Engineer: The target is the ribonuclease P protein component from Actinomycetes, possibly one domain of it.
Target sequence: MVVHLATRDDETARGARAGFIVSKAVGPAVTRNKVKRRLRHLAAPRLAGWPNGTDVVVRALPAAATISFQRLSRDVDEALAILSRSRRC
Starting binder sequence: HKNKKATLYAVIWIDENEDGDADVYIYIFIEEKTKKGPKLVFEMTLKLTMPPDDKKVKKKAKKIAKKLAKKIAKEFKEEGLADDVDIVVVQQ

Folding the sequences together gives this model.
């Protein structure tokens, strides 16, 4: 899983949000929809305290198709923690 | 002598602003494929504001994103930053 920060610098924006990219390399459509749903459920509550106008892009790697939900949860936590520390202002 | 492969992602968000117009955000980034996994090597954001028209806004945003993505990918190759650049456009 790869996470990128795309800050909008827009004072009218409320909260932080996530966009998701799950390419065909992850698997068939059923698998991709499952991965996307899991990532959306994991990301939304974890972004709640982030600065307004913050956009985050979550890109699934092929391994996301086969790992457990608990492992995916830890991966999301780790990625967002790293991204939060690298962000200054 | 290396064949550098990269993927350009264009991510589109469309928001309604306080004036009722559509704010279109196009986030473009390029990942280079490396032994240690994907590496971010380029990023930018473009913001456009246009009158509200649900179907026209989506079509225009996608067209602009694709056109910009193609231009950036071509320049990335011409500058020798990658040998092959795939393009992926996703609307949120």
């Amino acid at each position: 899983m790869v996470v990128h920060l795309a800050t909008r610098d827009d004072e009218t924006a409320r909260g932080a949000r996530a966009g998701f990219i799950v390419s065909k390399a992850v698997g068939p459509a059923v698998t991709r929809n499952k991965v996307k749903r899991r990532l959306r459920h994991l990301a939304a509550p974890r972004l709640a305290g982030w600065p307004n106008g913050t956009d985050v892009v979550v890109r699934a790697l092929p391994a996301a198709a086969t790992i457990s939900f608990q492992r995916l949860s830890r991966d999301v936590d780790e990625a967002l923690a790293i991204l939060s520390r690298s962000r200054r202002c | 002598h290396k064949n550098k492969k990269a993927t350009l992602y264009a991510v589109i968000w469309i928001d309604e602003n306080e004036d009722g117009d559509a704010d279109v955000y196009i986030y473009i980034f390029i990942e280079e494929k490396t032994k240690k996994g994907p590496k971010l090597v380029f990023e930018m954001t473009l913001k456009l504001t246009m009158p509200p028209d649900d179907k026209k806004v989506k079509k225009k945003a996608k067209k602009i994103a694709k056109k910009l993505a193609k231009k950036i990918a071509k320049e990335f190759k011409e500058e020798g930053l990658a040998d092959d650049v795939d393009i992926v456009v996703v609307q949120q």
The structures and the changes in binding discussed here come from a computational model's predictions; none has been observed in an experiment.

Engineer: The first step changes valine 88 to glutamate, on the binder's strand 4. The valine has no steady contact with the target. Is this a neutral change as far as binding goes?

Analyst: No, it is predicted to be beneficial, so the glutamate joins the reference. Glu88 hydrogen-bonds to the target's Ser23 and packs against it. The likely reason is polarity: a polar side chain can pair with serine's hydroxyl, and valine cannot.

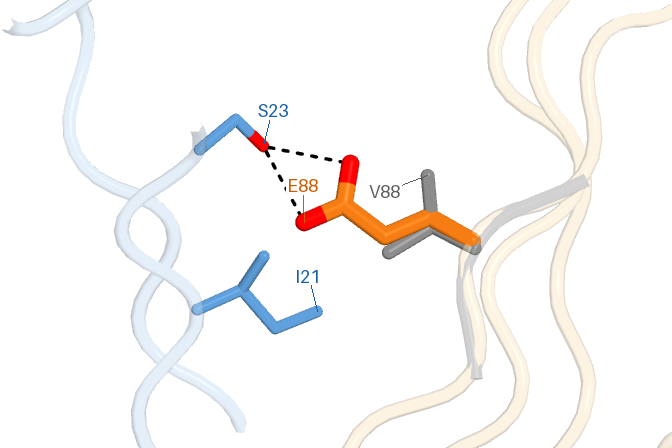
Valine 88 to glutamate, with the old side chain in gray, the new one in orange and the target's Ile21 and Ser23 in blue. Throughout, dashed lines are the polar contacts of just the one model drawn; only those that persist from model to model count as bonds in the text.

Engineer: The next step changes glutamate 88 to lysine, putting that contact with the target's Ser23 at stake. Would one anticipate the lysine variant to bind the target less well than the reference?

Analyst: Yes, weaker binding is predicted, and the reference keeps Glu88. Lys88 makes no steady contact with the target. The binder's Gln92 gains packing on the target's Phe20, but that apparently doesn't make up for the lost hydrogen bond.

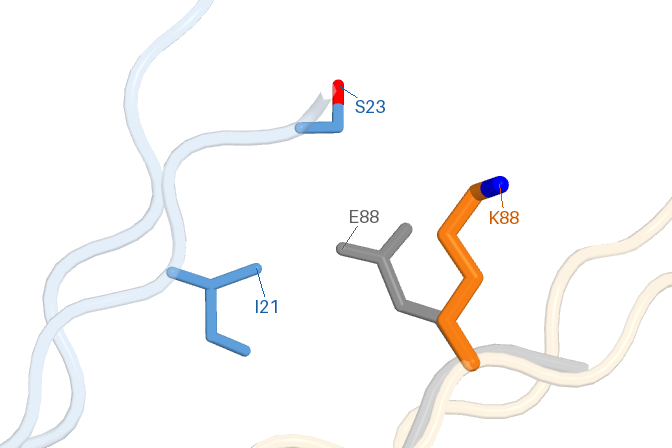
Glutamate 88 to lysine, shown beside the target's Ile21 and Ser23.

Engineer: Now three substitutions together: proline 38 to tyrosine and glutamate 43 to serine on strand 3, and valine 85 to methionine on strand 4. Pro38 packs on the target's Val2, Glu43 only grazes its Leu5, and Val85 has no steady contact. Does binding rise?

Analyst: Yes, it is predicted to rise, and all three enter the reference. Tyr38 packs on both Val2 and Leu61 of the target, while Ser43 and Met85 have no steady contact. A larger aromatic side chain probably covers more of this apolar patch, though the step doesn't isolate the tyrosine's share.

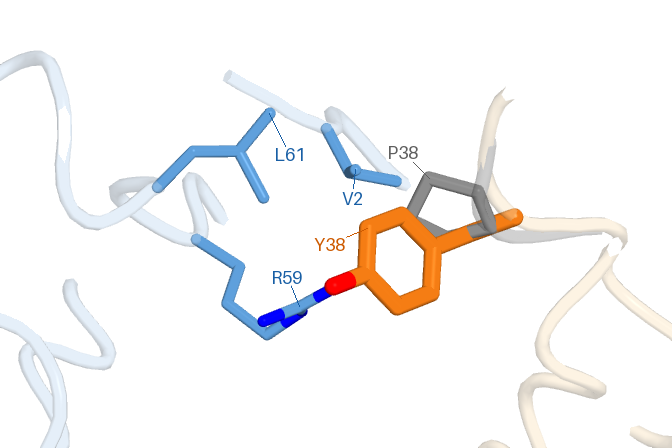
Proline 38 to tyrosine, with the target's Val2, Arg59 and Leu61.

Engineer: The next step combines aspartate 23 to asparagine, tyrosine 27 to phenylalanine and glutamate 88 to tyrosine. Asp23, on strand 2, sits near the target's Asp10, a like charge. Tyr27, on the same strand, packs on Ala6 and Asp55 and hydrogen-bonds to Asp55. Glu88 holds Ser23. What is the consequence for target engagement?

Analyst: Probably weaker engagement, according to the predictions, so the reference stands. Asn23 makes only slight contact with Asp10. Phe27 packs on His4, Ala6 and Val57, and Tyr88 packs on Ser23, but neither keeps its predecessor's hydrogen bond. Losing those two polar contacts may outweigh the relieved charge clash; the step can't divide the blame.

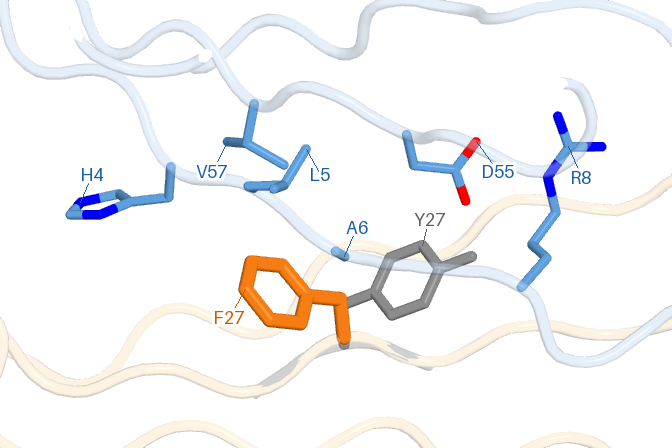
Tyrosine 27 to phenylalanine, among target residues including Ala6, Asp55 and Val57.

Engineer: Next come aspartate 23 to arginine, phenylalanine 29 to leucine and glutamate 31 to lysine, all on strand 2. Phe29 packs on the target's His4 and Val57. Glu31 packs on His4 and Arg59, hydrogen-bonds to His4 and forms a salt bridge with Arg59. Is this a neutral change for binding?

Analyst: No, it is predicted to be strongly detrimental, and the reference is unchanged. The model doesn't settle on a reliable placement for this variant, so its new contacts can't be read. One plausible factor is charge: Lys31 would bring a positive group towards Arg59, where Glu31 brings a negative one.

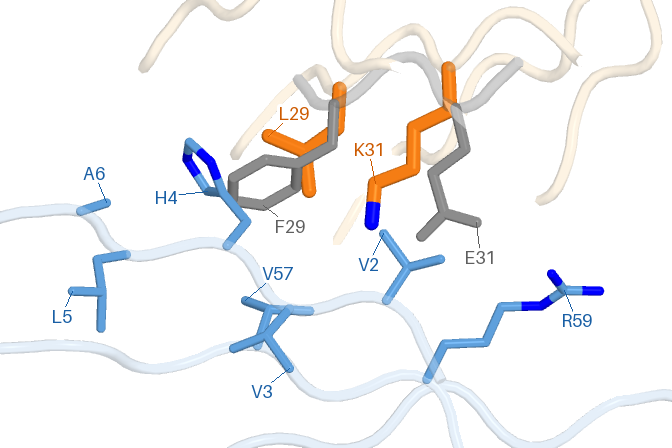
Glutamate 31 to lysine and phenylalanine 29 to leucine, near the target's His4, Val57 and Arg59.

Engineer: Glutamate 88 to glutamine is tried alone. The glutamate hydrogen-bonds to the target's Ser23, and glutamine is nearly the same size. Would one anticipate weaker binding than the reference?

Analyst: Yes, weaker binding is predicted, and Glu88 stays. Gln88 makes only marginal contact with Ile21 and Ser23, without the hydrogen bond. Since size barely changes, the glutamate's negative charge probably helps here.

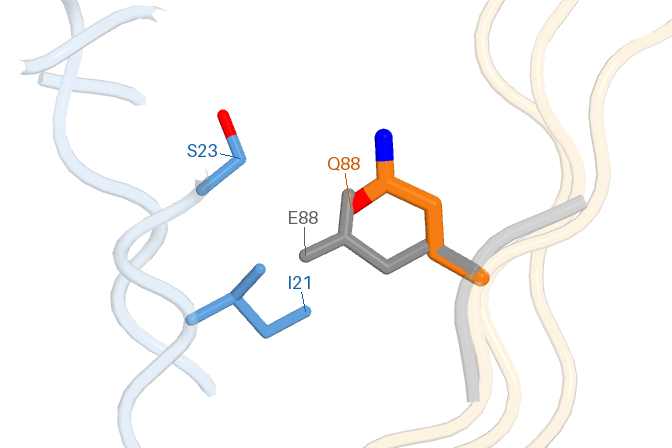
Glutamate 88 to glutamine, beside the target's Ile21 and Ser23.

Engineer: Another triple: tryptophan 13 to phenylalanine, tyrosine 38 to arginine and glutamate 88 to valine. Trp13, on strand 1, packs on the target's Arg17, Ala18, Gly19, Asp55 and Val57. Tyr38 covers Val2 and Leu61, and Glu88 bonds to Ser23. Does binding rise?

Analyst: No, it is predicted to fall sharply, and nothing is carried forward. Again the modelled placement is too uncertain to give contacts. All three substitutions give up something useful, perhaps most simply the tryptophan's large surface, but their effects can't be separated.

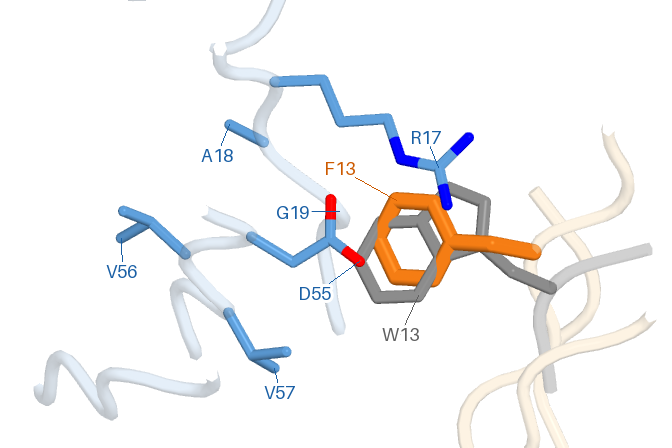
Tryptophan 13 to phenylalanine, with target residues including Arg17, Gly19, Asp55 and Val57.

Engineer: Next, aspartate 23 to glutamate, tyrosine 38 to aspartate and leucine 40 to histidine. Asp23 is near the target's Asp10, Tyr38 packs on Val2 and Leu61, and Leu40, on strand 3, packs on His4. What is the consequence for engagement?

Analyst: Probably much weaker engagement, by prediction, so the reference holds. Asp38 forms a salt bridge with the target's Arg59 but loses the packing on Val2 and Leu61. Glu23 and His40 have no steady contact. The likely reason is lost apolar packing that one salt bridge doesn't replace, though the three changes remain entangled.

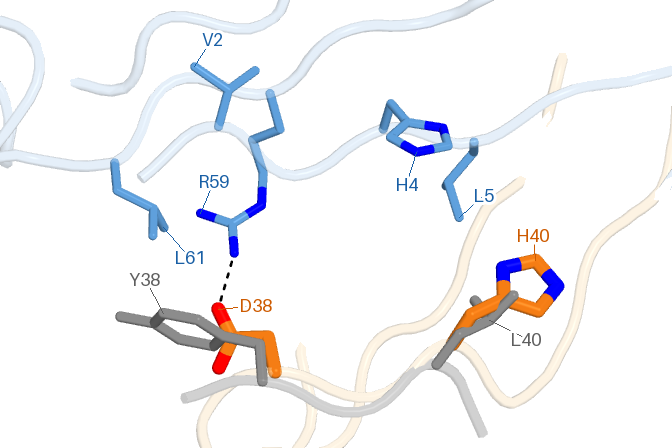
Tyrosine 38 to aspartate and leucine 40 to histidine, near the target's Val2, His4, Arg59 and Leu61.

Engineer: Tyrosine 9 to aspartate is a single substitution on strand 1. The tyrosine packs on the target's Ile21 and Arg59 and hydrogen-bonds to Arg59. Is this neutral for binding?

Analyst: No, it is predicted to be highly detrimental, and Tyr9 stays. Asp9 still touches Ile21 and gains a salt bridge with Arg59. However, the binder's Glu31 no longer packs on Arg59, and Glu88 loses its bond to Ser23. The small aspartate probably can't replace the tyrosine's broad aromatic surface, even with a favorable charge pair.

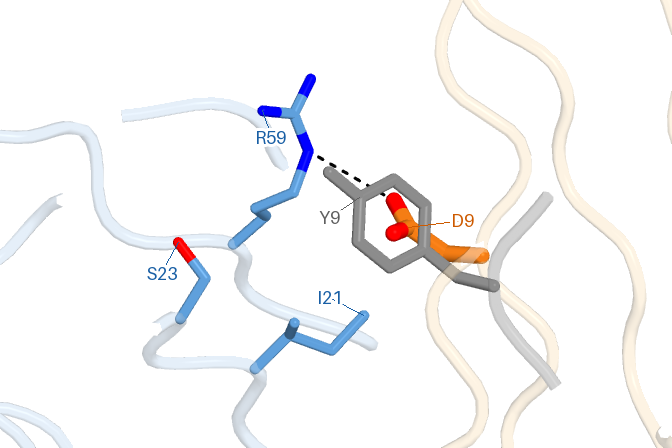
Tyrosine 9 to aspartate, with the target's Ile21, Ser23 and Arg59.

Engineer: Now phenylalanine 29 to asparagine, tyrosine 38 to aspartate and glutamine 92 to glutamate. Phe29 packs on the target's His4 and Val57, and Tyr38 on Val2 and Leu61. Gln92, in the end loop, packs on Gly19 and hydrogen-bonds to the backbone of Phe20. Would one anticipate weaker binding than the reference?

Analyst: Yes, far weaker binding is predicted, and the reference is kept. Asn29 retains His4 but not Val57, and Asp38 trades its packing for a salt bridge with Arg59. Glu92 keeps both old contacts and adds a salt bridge with Arg40. Elsewhere, Val11 loses Val57, Glu88 loses Ser23 and Val90 loses Ile21. Placing polar groups where aromatic ones packed is the likeliest problem, with no single culprit identified.

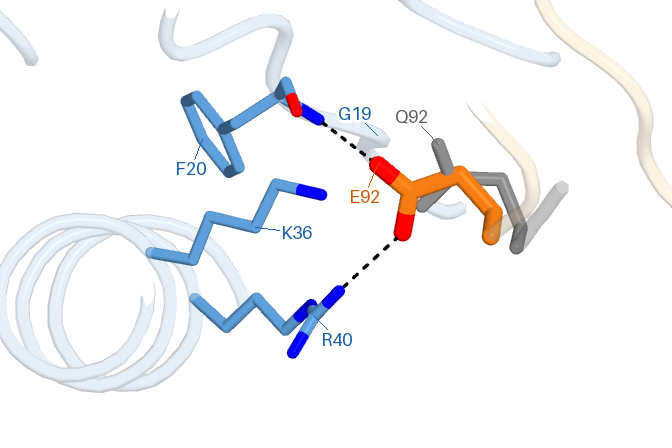
Glutamine 92 to glutamate, near the target's Gly19, Phe20, Lys36 and Arg40.

Engineer: The following step joins valine 11 to proline, aspartate 23 to asparagine and leucine 40 to isoleucine. Val11, on strand 1, packs on the target's Ile21 and Val57; Asp23 faces Asp10; Leu40 packs on His4. Does binding rise?

Analyst: No, it is predicted to fall, so none is adopted. Yet Pro11 and Ile40 keep their predecessors' contacts, and Asn23 gains a hydrogen bond to Asp10. The contacts don't explain the decline.

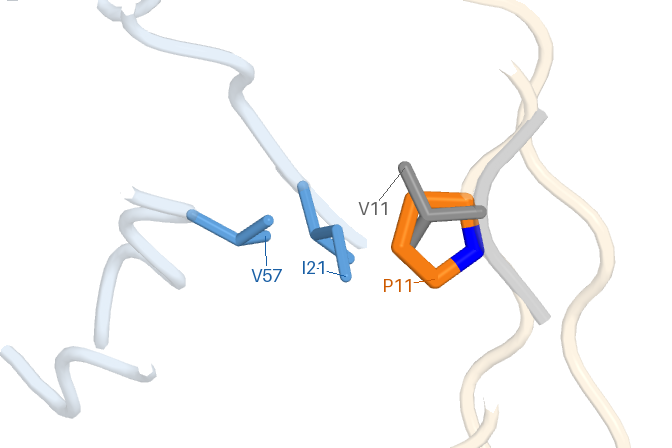
Valine 11 to proline, with the target's Ile21 and Val57.

Engineer: Tryptophan 13 to tyrosine comes alone. The tryptophan packs on the target's Arg17, Ala18, Gly19, Asp55 and Val57. What is the consequence?

Analyst: Probably much weaker engagement, by prediction, and Trp13 remains. Tyr13 keeps all of that packing except Ala18 and adds a hydrogen bond to the backbone of Gly19. The smaller ring system probably fills this site less well, and the new bond doesn't compensate.

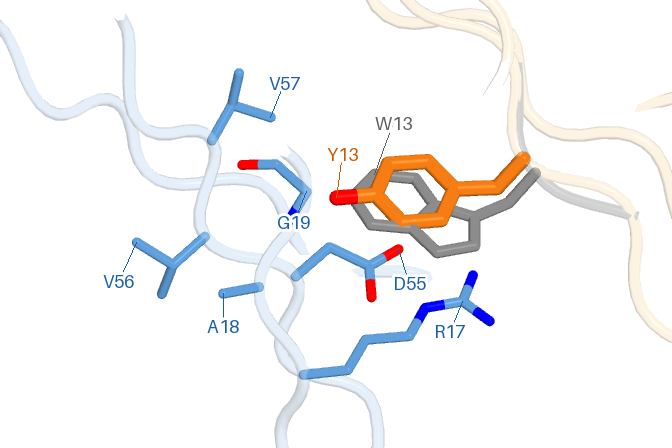
Tryptophan 13 to tyrosine, among target residues including Arg17, Ala18, Gly19 and Asp55.

Engineer: Tyrosine 25 to tryptophan, on strand 2, is also tried alone. The tyrosine packs on the target's Arg8 and hydrogen-bonds to Asp10. Is this a neutral change?

Analyst: Yes, it is predicted to be about neutral, and the reference keeps Tyr25. Trp25 packs on both Arg8 and Asp10 but loses the hydrogen bond. Its larger aromatic surface may offset that loss.

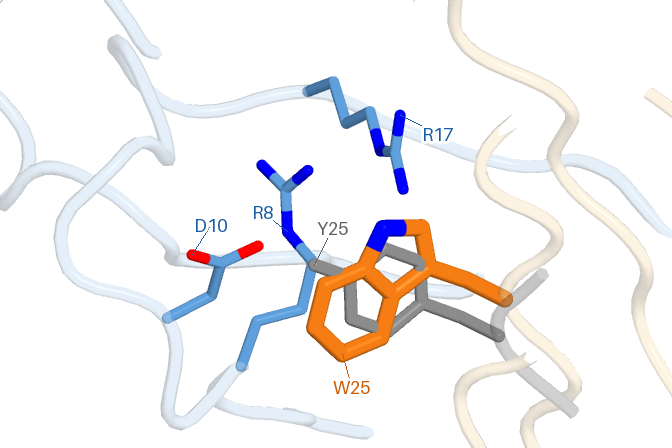
Tyrosine 25 to tryptophan, with the target's Arg8, Asp10 and Arg17.

Engineer: Leucine 40 to isoleucine now appears by itself, at the position packing on the target's His4. Would one anticipate weaker binding?

Analyst: Yes, weaker binding is predicted, and Leu40 stays. Ile40 still packs on His4, so the contacts offer no explanation. The same substitution may have contributed to the earlier decline alongside Pro11 and Asn23.

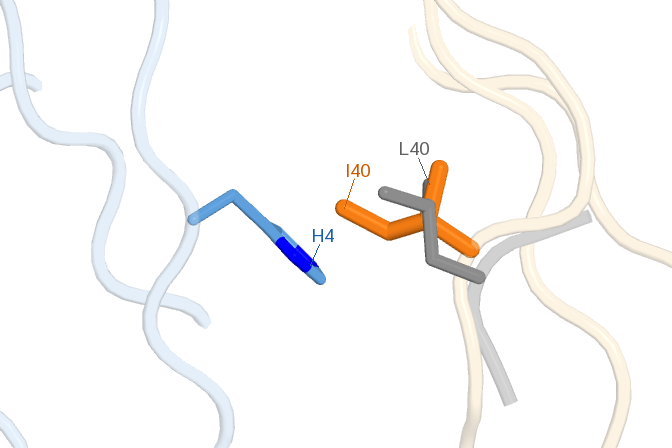
Leucine 40 to isoleucine, beside the target's His4.

Engineer: Next, tryptophan 13 to phenylalanine, tyrosine 27 to lysine and glutamate 88 to aspartate. Trp13 has its broad packing, Tyr27 packs on the target's Ala6 and Asp55 with a hydrogen bond to Asp55, and Glu88 bonds to Ser23. Does binding rise?

Analyst: No, it is predicted to fall, and the reference is unchanged. Phe13 loses Ala18 and Asp55. Lys27 keeps its predecessor's packing, forms a salt bridge with Asp55 and hydrogen-bonds to the backbone of Thr7. Asp88 makes only slight contact with Ile21 and Ser23. The smaller side chains at 13 and 88 probably cost more than Lys27 offers, though this remains a combined result.

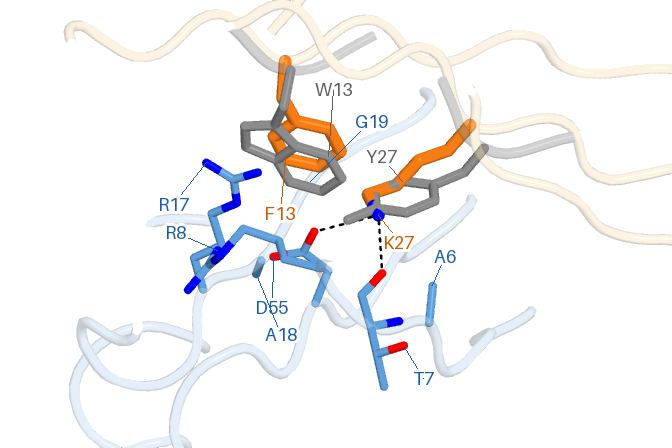
Tryptophan 13 to phenylalanine and tyrosine 27 to lysine, near target residues including Thr7, Arg17, Gly19 and Asp55.

Engineer: Threonine 45 to serine, on strand 3, involves a residue with no steady target contact. What is the consequence?

Analyst: Probably stronger engagement, by prediction, so Ser45 joins the reference. The serine doesn't touch the target either, and the contacts leave the gain unexplained.

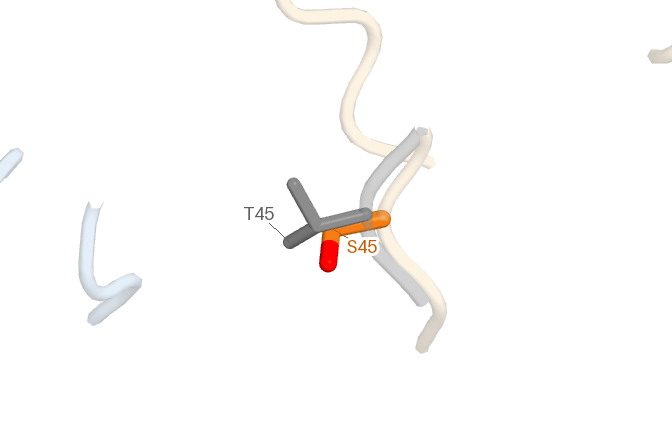
Threonine 45 to serine, with no target residue close enough to be drawn.

Engineer: Valine 11 to methionine is tested alone. The valine packs on the target's Ile21 and Val57. Is this neutral?

Analyst: No, it is predicted to be detrimental, and Val11 stays. Met11 keeps both contacts and adds Gly19 and Phe20. More contact doesn't mean better predicted binding here, and the contacts don't show why.

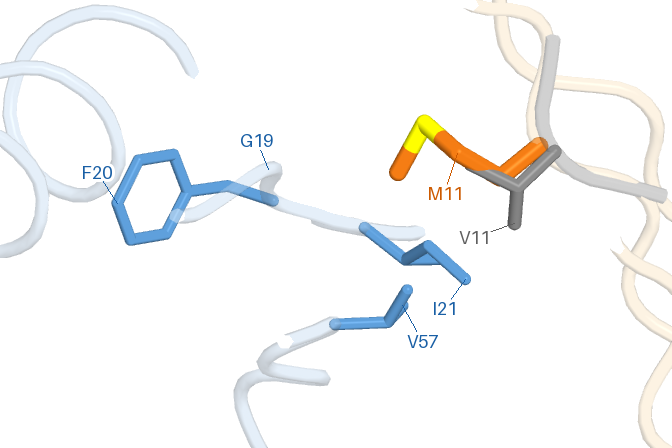
Valine 11 to methionine, with the target's Gly19, Phe20, Ile21 and Val57.

Engineer: Then aspartate 15 to methionine, tyrosine 38 to phenylalanine and glutamine 92 to glutamate. Asp15, on strand 1, forms a salt bridge with the target's Arg17; Tyr38 packs on Val2 and Leu61; Gln92 holds Gly19 and the backbone of Phe20. Would one anticipate weaker binding?

Analyst: Yes, far weaker binding is predicted, and the reference stands. Met15 hardly meets Arg17, Phe38 keeps its predecessor's packing, and Glu92 keeps its contacts while adding a salt bridge with Arg40. Val11 loses Val57, and Glu88 loses Ser23. Removing the negative charge opposite Arg17 is a likely contributor, but not an isolated one.

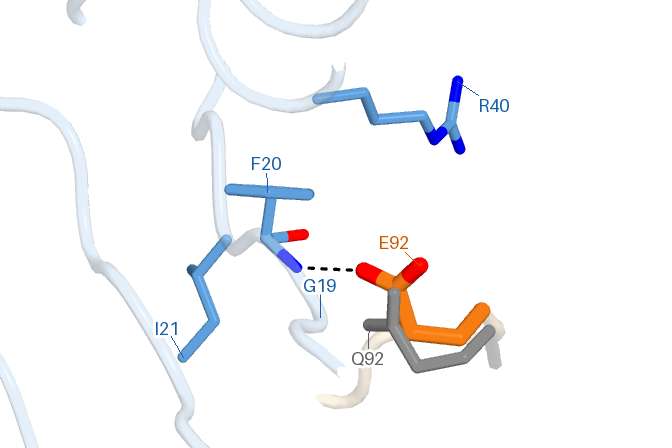
Glutamine 92 to glutamate, near the target's Gly19, Phe20, Ile21 and Arg40.

Engineer: Which design is the overall best?

Analyst: It is the reference after threonine 45 to serine, which also carries Glu88, Tyr38, Ser43 and Met85. It is predicted to bind far better than the starting design.
Final binder sequence: HKNKKATLYAVIWIDENEDGDADVYIYIFIEEKTKKGYKLVFSMSLKLTMPPDDKKVKKKAKKIAKKLAKKIAKEFKEEGLADDMDIEVVQQ

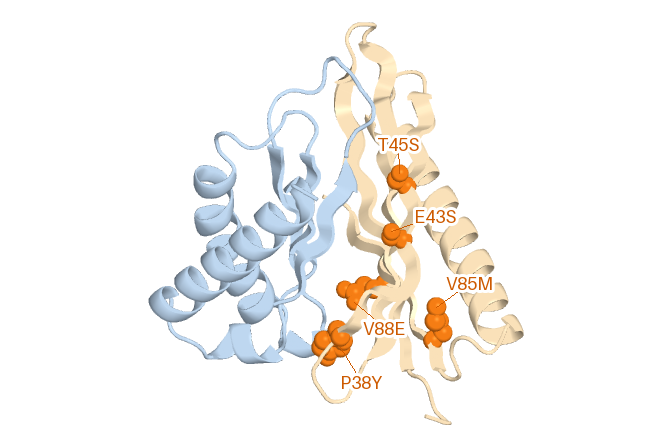
The whole final complex, with the target in pale blue, the binder in pale orange and the side chains that differ from the start as orange spheres.

Engineer: What does this target want from a binder?

Analyst: The predictions favor large aromatics at two strand 1 positions: tryptophan at 13, across Arg17 to Gly19, Asp55 and Val57, and tyrosine at 9, against Ile21 and Arg59. Both lose heavily in single substitutions, to tyrosine and aspartate respectively. Position 25 tolerates either tyrosine or tryptophan near Arg8 and Asp10.

Position 88 favors glutamate, which reaches Ser23; lysine and glutamine each do worse alone. Val11 and Leu40 are also best left alone, since even methionine and isoleucine, which keep the contacts, are predicted to weaken binding.

Other lessons are less certain because substitutions came together. An aromatic at 38 seems to suit Val2 and Leu61, while aspartate and arginine there appear only in losing combinations. Keeping Phe29 against His4 and Val57, Tyr27 by Asp55, Glu31 by Arg59 and Asp15 by Arg17 is sensible. Glu92 adds a salt bridge but appears only in weaker combinations, and Asp23, despite its like-charged neighbor Asp10, has no proven replacement.

In short, avoid shrinking the central aromatics, trading apolar packing for a lone salt bridge, or putting positive charge near Arg59. Changes away from the interface can matter too, as Ser45 suggests, though the contacts can't say why.